The binder covers a largely helical surface near the C-terminus of a DtxR-family iron (metal) dependent repressor from Lachnospiraceae. Aromatic and aliphatic side chains share this surface with lysines, histidines and a short loop.

Target sequence: MEENFYTLKGYEIKNHSEFSHTMEDYLEMIYRIASKNQYIRVNELAQMLHVSPPSSSKMVKKIKEQGYVEFEPYGIIKLTKKGKKLGQYLLHRHDVLNKFFCYINHSKSELEMVEKIEHYINEETIYHVEEFLKKHCK

Starting minibinder, 72 residues: MSLELRRLLLRGLIRQADRAEDGEEDAEEAEKRINDYVEILAKMAEADPNGEDDDELEEEAMELFEEAESSQ

Here is the predicted structure of the unmutated complex.
């Protein structure tokens, strides 16, 4: 049995309704970019997410208010420890689902499907799918 | 897992997500159904990797699909 990533990190969020699906998309992308650099700019985030800079800035402020990022003047974003934990989980969830649907459909990518449904998948289901993949995809 | 059943489950999964995103479905119910679809897909893939049937799983999958269609 793997480490209990599920109980320690994913459930620190009060519930999914307080952290919107859009916020999840933003935080996941912030984590992807931040894994290469320690800081990212809100305009870079807007470009990667295909949204306007004002929309990106507004959403980043909401994410800051919940403690997941620090947001400096001039559009500099830095993940907090809390933000890194959740971002890591969101990316993991995305990757597990993509691998699963690729396995089911015998395809190389299922990003469109994953993006539609990932926000609804709970941590227990991700754990079960991950265990399935360990048995059948190594 | 049969190709037709896999297609129905995936279609139902996406439809539930679309309805929930549009506010046409109770979010808690949609979340439960979406997770059930994924769990059944995994069970079927494990039980029948070559597309041969498990009648009990097929019945469970059809009940889930029909329930989702009739609720809306």
């Amino acid at each position: 049995m793997e480490e209990n990533f599920y109980t320690l990190k994913g459930y620190e969020i009060k519930n999914h309704s307080e952290f919107s699906h859009t916020m999840e998309d933003y935080l996941e992308m912030i984590y992807r970019i931040a894994s290469k650099n320690q800081y990212i700019r809100v305009n870079e985030l807007a470009q990667m997410l295909h949204v306007s800079p004002p929309s990106s800035s507004k959403m980043v402020k909401k994410i800051k208010e919940q403690g997941y990022v620090e947001f400096e003047p001039y559009g500099i974003i830095k993940l907090t420890k809390k933000g890194k934990k959740l971002g890591q989980y969101l990316l993991h969830r995305h990757d597990v689902l993509n691998k699963f649907f690729c396995y089911i459909n015998h395809s190389k990518s299922e990003l469109e499907m994953v993006e539609k449904i990932e926000h609804y998948i709970n941590e227990e289901t991700i754990y079960h799918v991950e265990e399935f993949l360990k048995k059948h995809c190594k | 897992m049969s190709l037709e059943l896999r297609r129905l489950l995936l279609r139902g999964l996406i439809r539930q997500a679309d309805r929930a995103e549009d506010g046409e479905e109770d979010a808690e119910e949609a979340e439960k159904r979406i997770n059930d679809y994924v769990e059944i897909l995994a069970k079927m893939a494990e039980a029948d990797p070559n597309g041969e049937d498990d009648d009990e799983l097929e019945e469970e999958a059809m009940e889930l699909f029909e329930e989702a269609e009739s609720s809306q």

Binder helices 1 and 2 form the interface. Residues numbered 100 and above belong to the target, and the rest to the binder unless stated otherwise. All structures and outcomes here are computed predictions, and no binding has been measured. Each variant is built on and compared with the baseline, the best design so far, and only improvements are carried forward.

## Variant 1: N35S, E39Q

In helix 2, N35 hydrogen-bonds to the backbone of Y120 and N122 and to the N122 and T125 side chains, while E39 touches T125 and bonds to H128. The predicted consequence for complex formation is a large loss. S35 keeps all but the T125 bond, and Q39 bonds to T125 instead of H128. Serine may be too short to complete the network, although neither substitution is isolated.

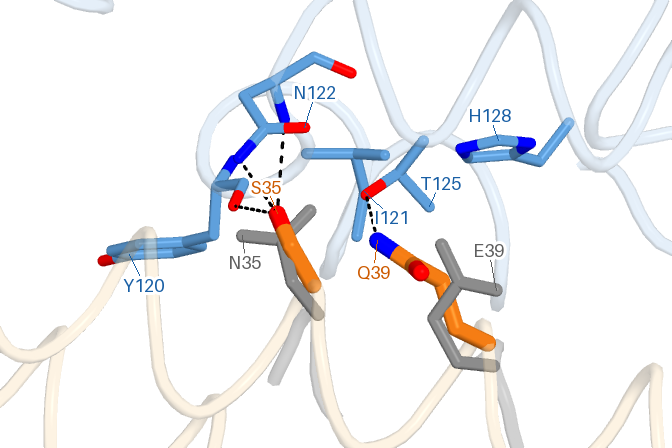
N35S and E39Q beside Y120, N122, T125 and H128, with old side chains gray, new ones orange and target residues blue. Dashes in these pictures mark polar contacts in a single prediction; only those that persist from model to model count as bonds in the text.

## Variant 2: R6Q, V38T

R6 in helix 1 lies against I104 and bonds to its backbone; V38 in helix 2 rests on T125. The pair is flagged for a large predicted affinity loss. Q6 only grazes I104, whereas T38 retains its contact. Either the lost bond or a hydroxyl in a packed position could be responsible.

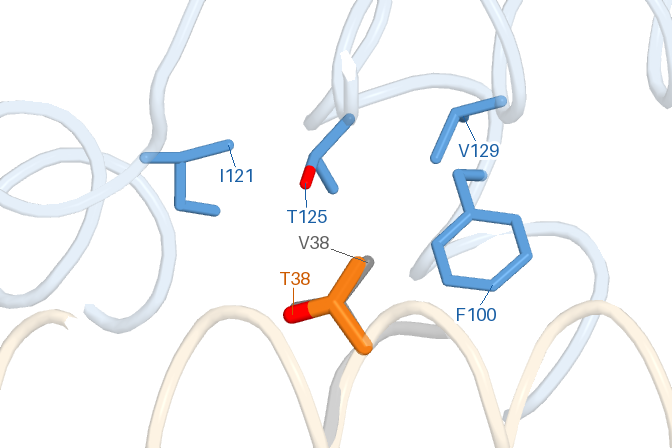
V38T with target F100, I121, T125 and V129.

## Variant 3: A20Q, E39S

A20 in helix 1 touches Y120, and E39 engages T125 and H128. Modelled affinity stays about level with the baseline. Q20 adds a hydrogen bond to Y120, while S39 leaves H128 and scarcely reaches T125. The E39 contacts may be dispensable, or the two effects may cancel.

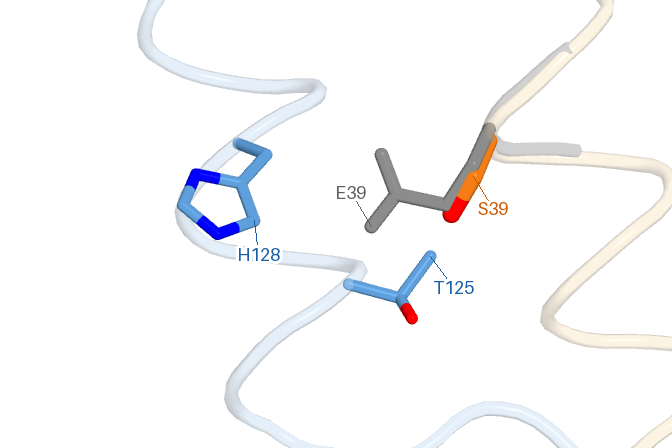
E39S with target T125 and H128.

## Variant 4: L3E

L3, early in helix 1, has no persistent target contact. The computed effect on complex formation is a gain, and L3E joins the baseline. E3 also lacks a steady partner, but R6 acquires a hydrogen bond to N105. Glutamate may help orient this arginine from one turn away.

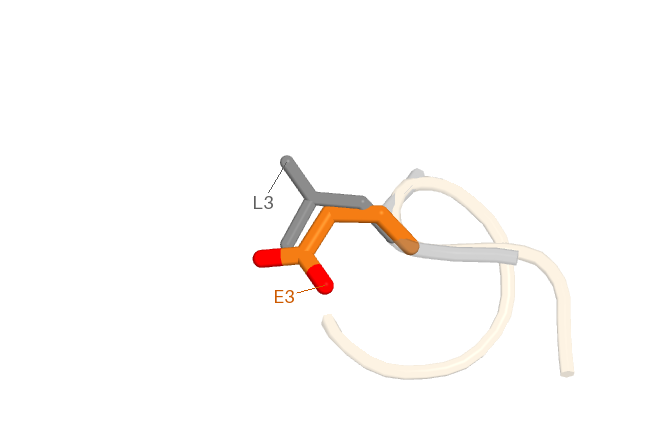
L3E, with no target residue near enough to draw.

## Variant 5: L13I, A27E, A42V, D54A

L13 in helix 1 contacts F101 and I117, and A42 in helix 2 contacts F100. A27 (helix 2) and D54 (helix 3) have no steady partners. The prediction flags an affinity gain, and all four substitutions are retained.

V42 reaches F100, V129 and F132, E27 bonds to target H21, and I13 keeps only I117. Fuller hydrophobic packing and the new bond plausibly outweigh the loss of the E46–K135 salt bridge and the E21 backbone bond to Y120, but credit cannot be assigned individually.

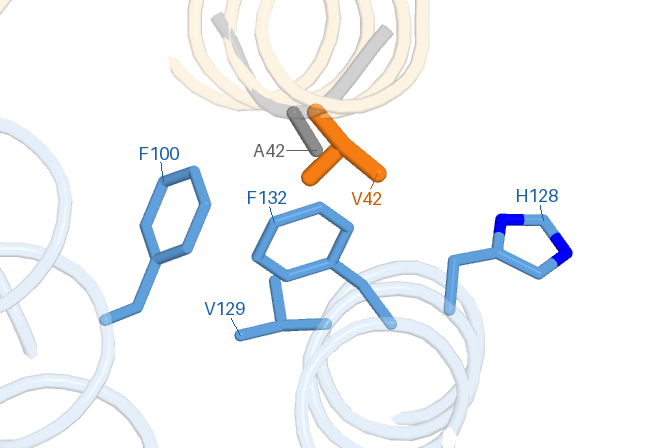
A42V with target F100, H128, V129 and F132.

## Variant 6: R6M, I14D, A17I, E39D

Along helix 1, R6 engages I104 and N105, I14 touches M113 and K116, and A17 meets Y120. E39 bonds to T125 and H128. Expected affinity sinks below the baseline. M6 loses the N105 bond, D14 trades M113 packing for a K116 salt bridge, I17 extends to K116 and I117, and D39 keeps only the H128 bond. The added contacts apparently fail to repay those lost.

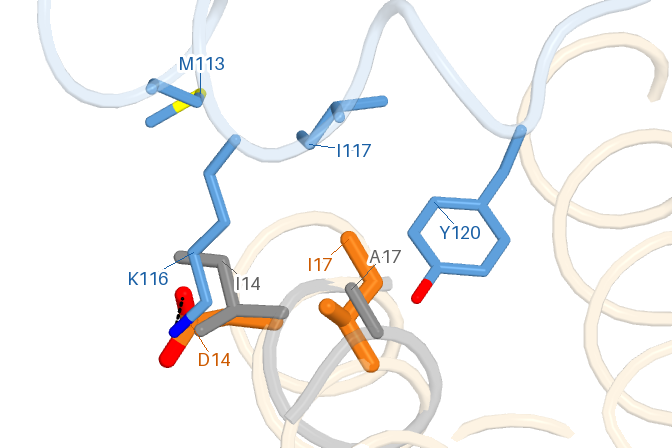
A17I and I14D with target M113, K116, I117 and Y120.

## Variant 7: I13V, A17L, E27K, E31K

I13 touches I117, A17 and helix 2 residue E31 lie against Y120, and E27 bonds to target H21. For complex formation, the modelled result is a large loss. V13 and K31 keep their contacts, K27 loses target H21, and L17 reaches K116 as I14 leaves it and M113. Crowding at 17 and the two charge reversals are both plausible causes.

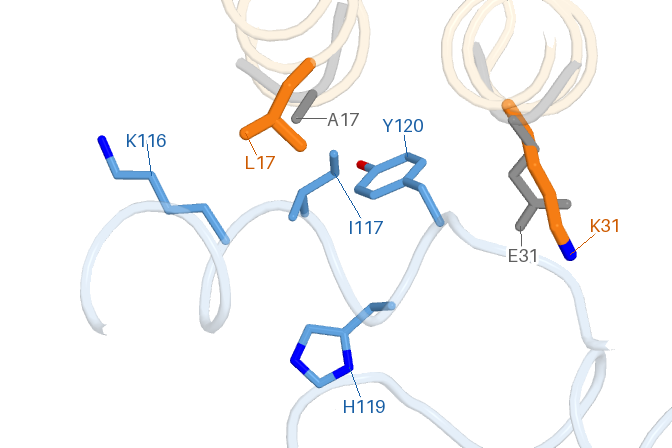
A17L and E31K with target K116, I117, H119 and Y120.

## Variant 8: A17W, E21I, E27K, I34F

A17 and helix 2 residue I34 contact Y120, binder E21 brushes K116 and Y120, and E27 bonds to target H21. This set is flagged for a steep fall in predicted affinity. W17 leaves Y120 for K116 and I117, F34 adds I117, and neither I21 nor K27 holds a contact. I14 again loses K116, suggesting that bulk at 17 disturbs helix 1.

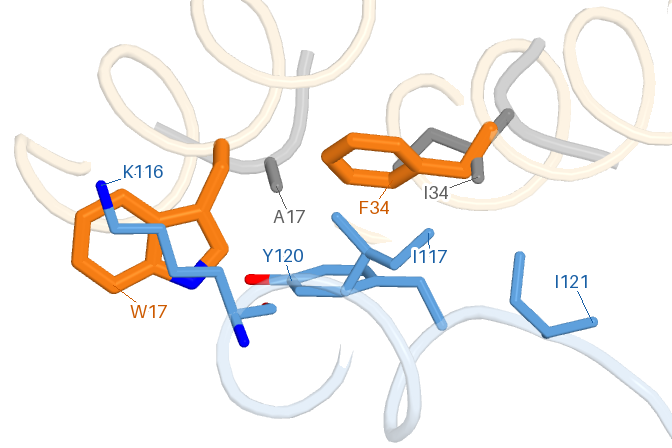
A17W and I34F with target K116, I117, Y120 and I121.

## Variant 9: I14V, A20M, A45M, E46S

I14 contacts M113 and K116, A20 contacts Y120, and A45 and E46 in helix 2 rest on F132. Computed affinity drops below the baseline. V14 and M20 keep their partners, and M45 adds Y103 and I104, but S46 only skims F132 and H136. R6 loses I104 and E27 loses target H21, perhaps because the larger side chains shift the binder.

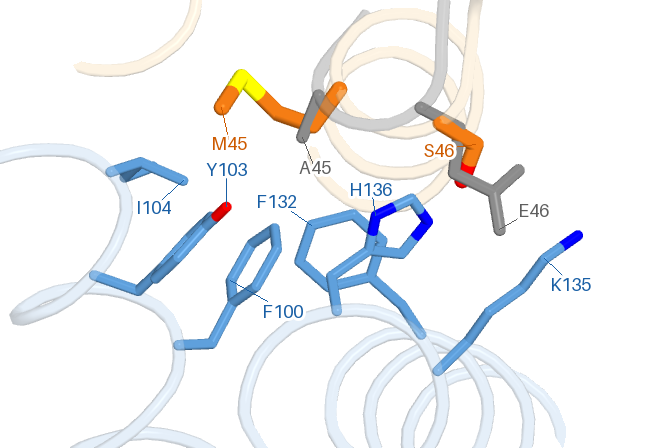
A45M and E46S with target Y103, I104, F132 and H136.

## Variant 10: A20S

The A20 methyl group sits against Y120. The predicted consequence for complex formation is essentially none. S20 preserves the contact and adds a hydrogen bond to Y120, which may merely offset the cost of taking its hydroxyl out of water.

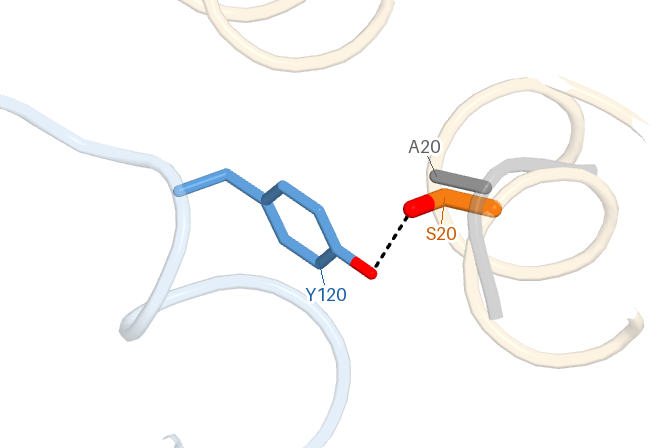
A20S with target Y120.

## Variant 11: A17D

A17 also rests on Y120, one turn earlier. The prediction flags a large affinity loss. D17 touches K116 instead, I14 loses M113 and K116, and the D18–K116 salt bridge breaks. A carboxylate seems poorly accommodated in this close-packed site, even beside a lysine.

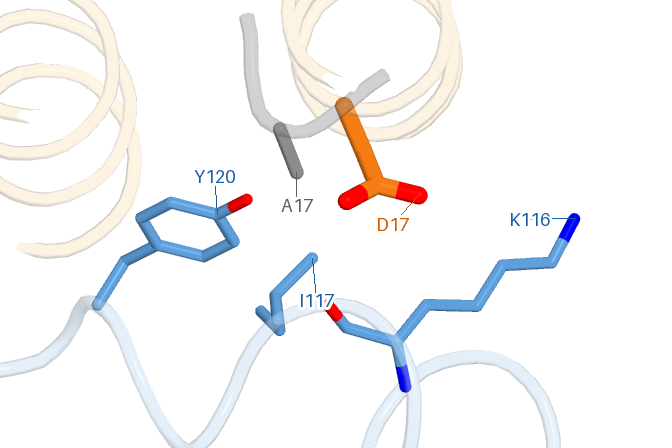
A17D with target K116, I117 and Y120.

## Variant 12: R6V, I13F, E39S, A45W

R6 engages I104 and N105, I13 touches I117, E39 bonds to T125 and H128, and A45 meets F132. Modelled affinity falls far below the baseline. V6 and S39 lack the hydrogen bonds, F13 has no stable contact, and W45 adds Y103 and I104. Lost polar anchors and poorly fitting rings may both contribute.

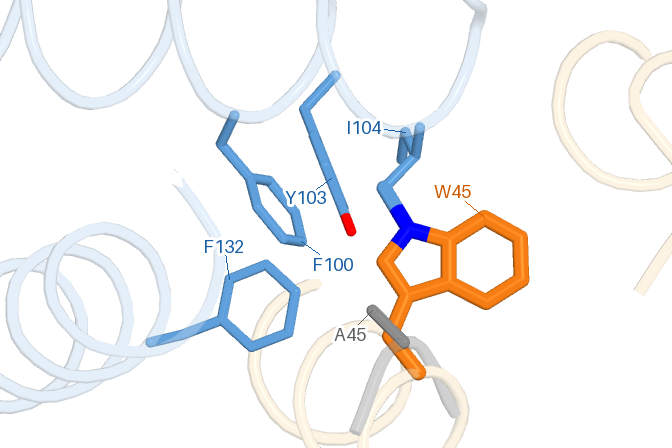
A45W with target F100, Y103, I104 and F132.

## Variant 13: D18E, E21D

In helix 1, D18 forms a salt bridge with K116, and E21 lightly contacts K116 and Y120. Complex formation shows no clear predicted difference. E18 keeps the bridge and D21 bonds to Y120, so chain length appears to matter little here when charge is conserved.

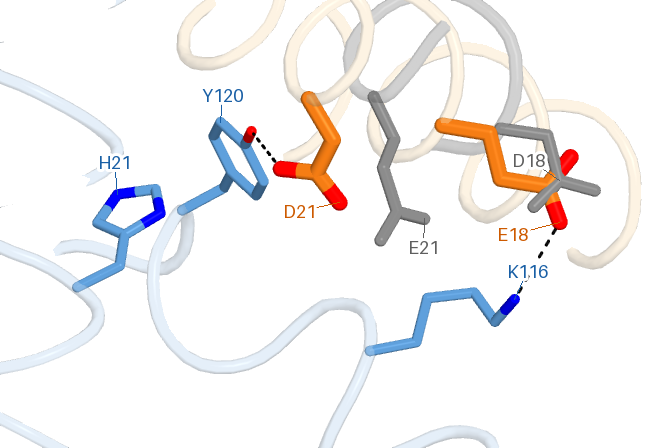
D18E and E21D with target H21, K116 and Y120.

## Variant 14: E31W, N35D, E39D, L41I

Along helix 2, E31 touches Y120, N35 bonds to Y120, N122 and T125, E39 bonds to T125 and H128, and L41 contacts F100 and I104. The combination is flagged for a large loss of computed affinity. W31 adds target H16, but D35 loses the Y120 backbone bond, D39 loses T125 and I41 loses I104. Aspartate lacks asparagine's hydrogen-bond donor, which may explain part of the decline.

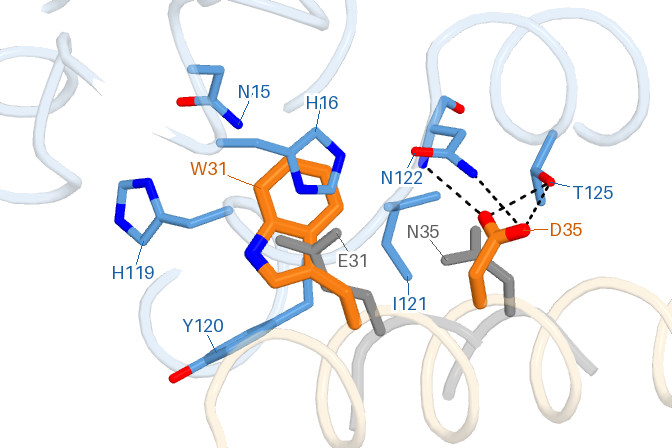
N35D and E31W with target H16, Y120, N122 and T125.

## Variant 15: L41V

L41 spans F100 and I104. Expected affinity sinks below the baseline. V41 reaches only F100, and although L10 picks up I104, R6 loses its N105 bond and I14 loses K116. Leucine's length probably suits this hydrophobic patch better.

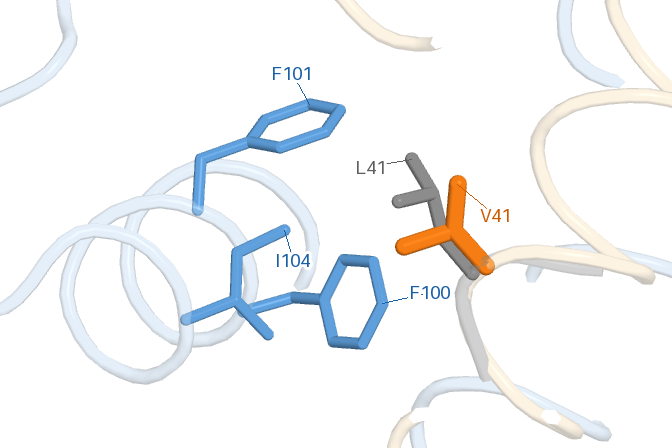
L41V with target F100, F101 and I104.

## Variant 16: A20S, E59A

A20 touches Y120, while E59 in helix 3 has no lasting target contact. The computed effect on complex formation is negligible. S20 again bonds to Y120 and A59 finds no partner, consistent with two tolerant positions.

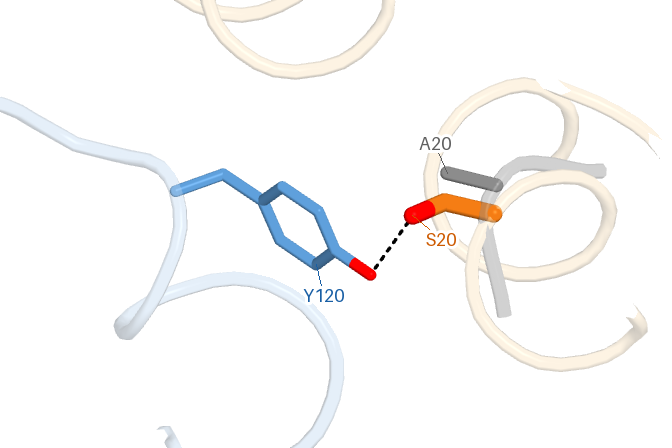
A20S beside target Y120.

## Variant 17: E39Q, P49A

E39 bonds to T125 and H128; P49, late in helix 2, makes no steady contact. The prediction flags an affinity gain, and both substitutions enter the baseline. Q39 touches both partners but bonds only to T125, and A49 meets H136. That contact or relief of proline's backbone constraint may help, though the two substitutions are not separated. The result also points to N35S as the likelier liability in variant 1.

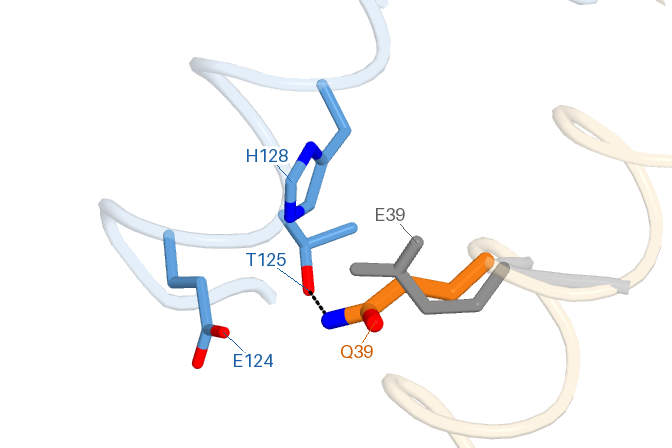
E39Q with target E124, T125 and H128.

## Variant 18: I13V, A45L

I13 lies against I117, and A45 against F132. Predicted affinity drops below the baseline. V13 keeps I117 and L45 adds F100 and I104, while R6 loses its N105 bond. Thinner packing at 13 or crowding near I104 could account for this.

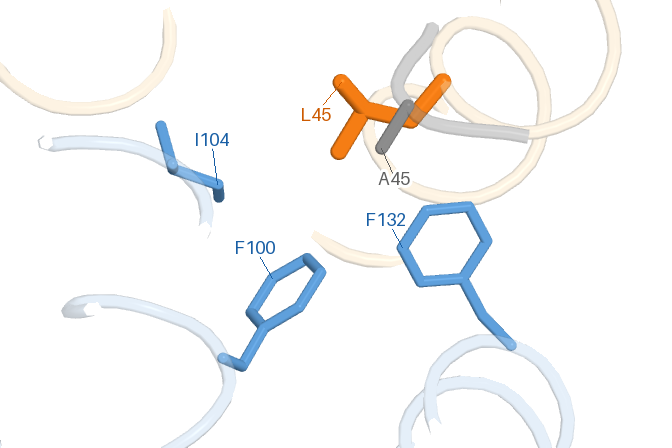
A45L with target F100, I104 and F132.

## Final design and target preferences

The best design is variant 17, which carries L3E, L13I, A27E, E39Q, A42V, P49A and D54A. It is predicted to bind far better than the starting design, and its interface is modelled with confidence.

Final sequence: MSEELRRLLLRGIIRQADRAEDGEEDEEEAEKRINDYVQILVKMAEADANGEDADELEEEAMELFEEAESSQ

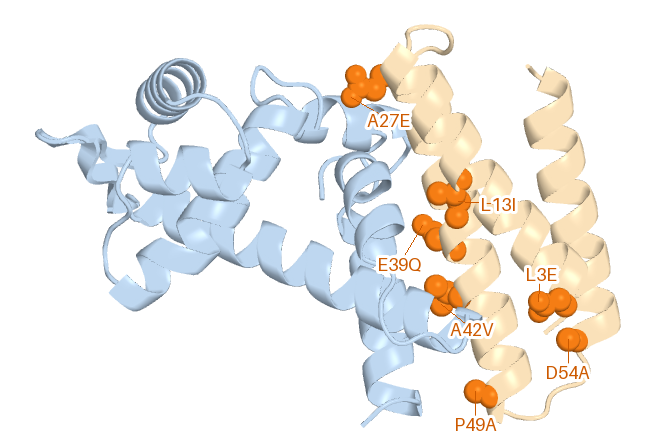
The final complex, with the target pale blue, the binder pale orange and substituted side chains as orange spheres.

The predictions favor an aliphatic core: L10, I13 and I14 against target F101, M113 and I117, leucine at 41 spanning F100 and I104, and valine at 42 against F100 and V129. Target Y120 is surrounded by A17, A20, E31 and I34, with alanine preferred at 17 and polar residues tolerated at 20.

Around this core they favor asparagine at 35 for the Y120–T125 segment, arginine at 6 for I104 and N105, an acid at 18 for K116, and glutamate at 27 for target H21. Q39 and A49 together suit the stretch from T125 to H136.

Aspartate at 17 and valine at 41 are the clearest choices to avoid. Bulk at 17 or 45, lysine at 27, and replacement of R6 or N35 also accompany predicted losses, although only in combination with other substitutions.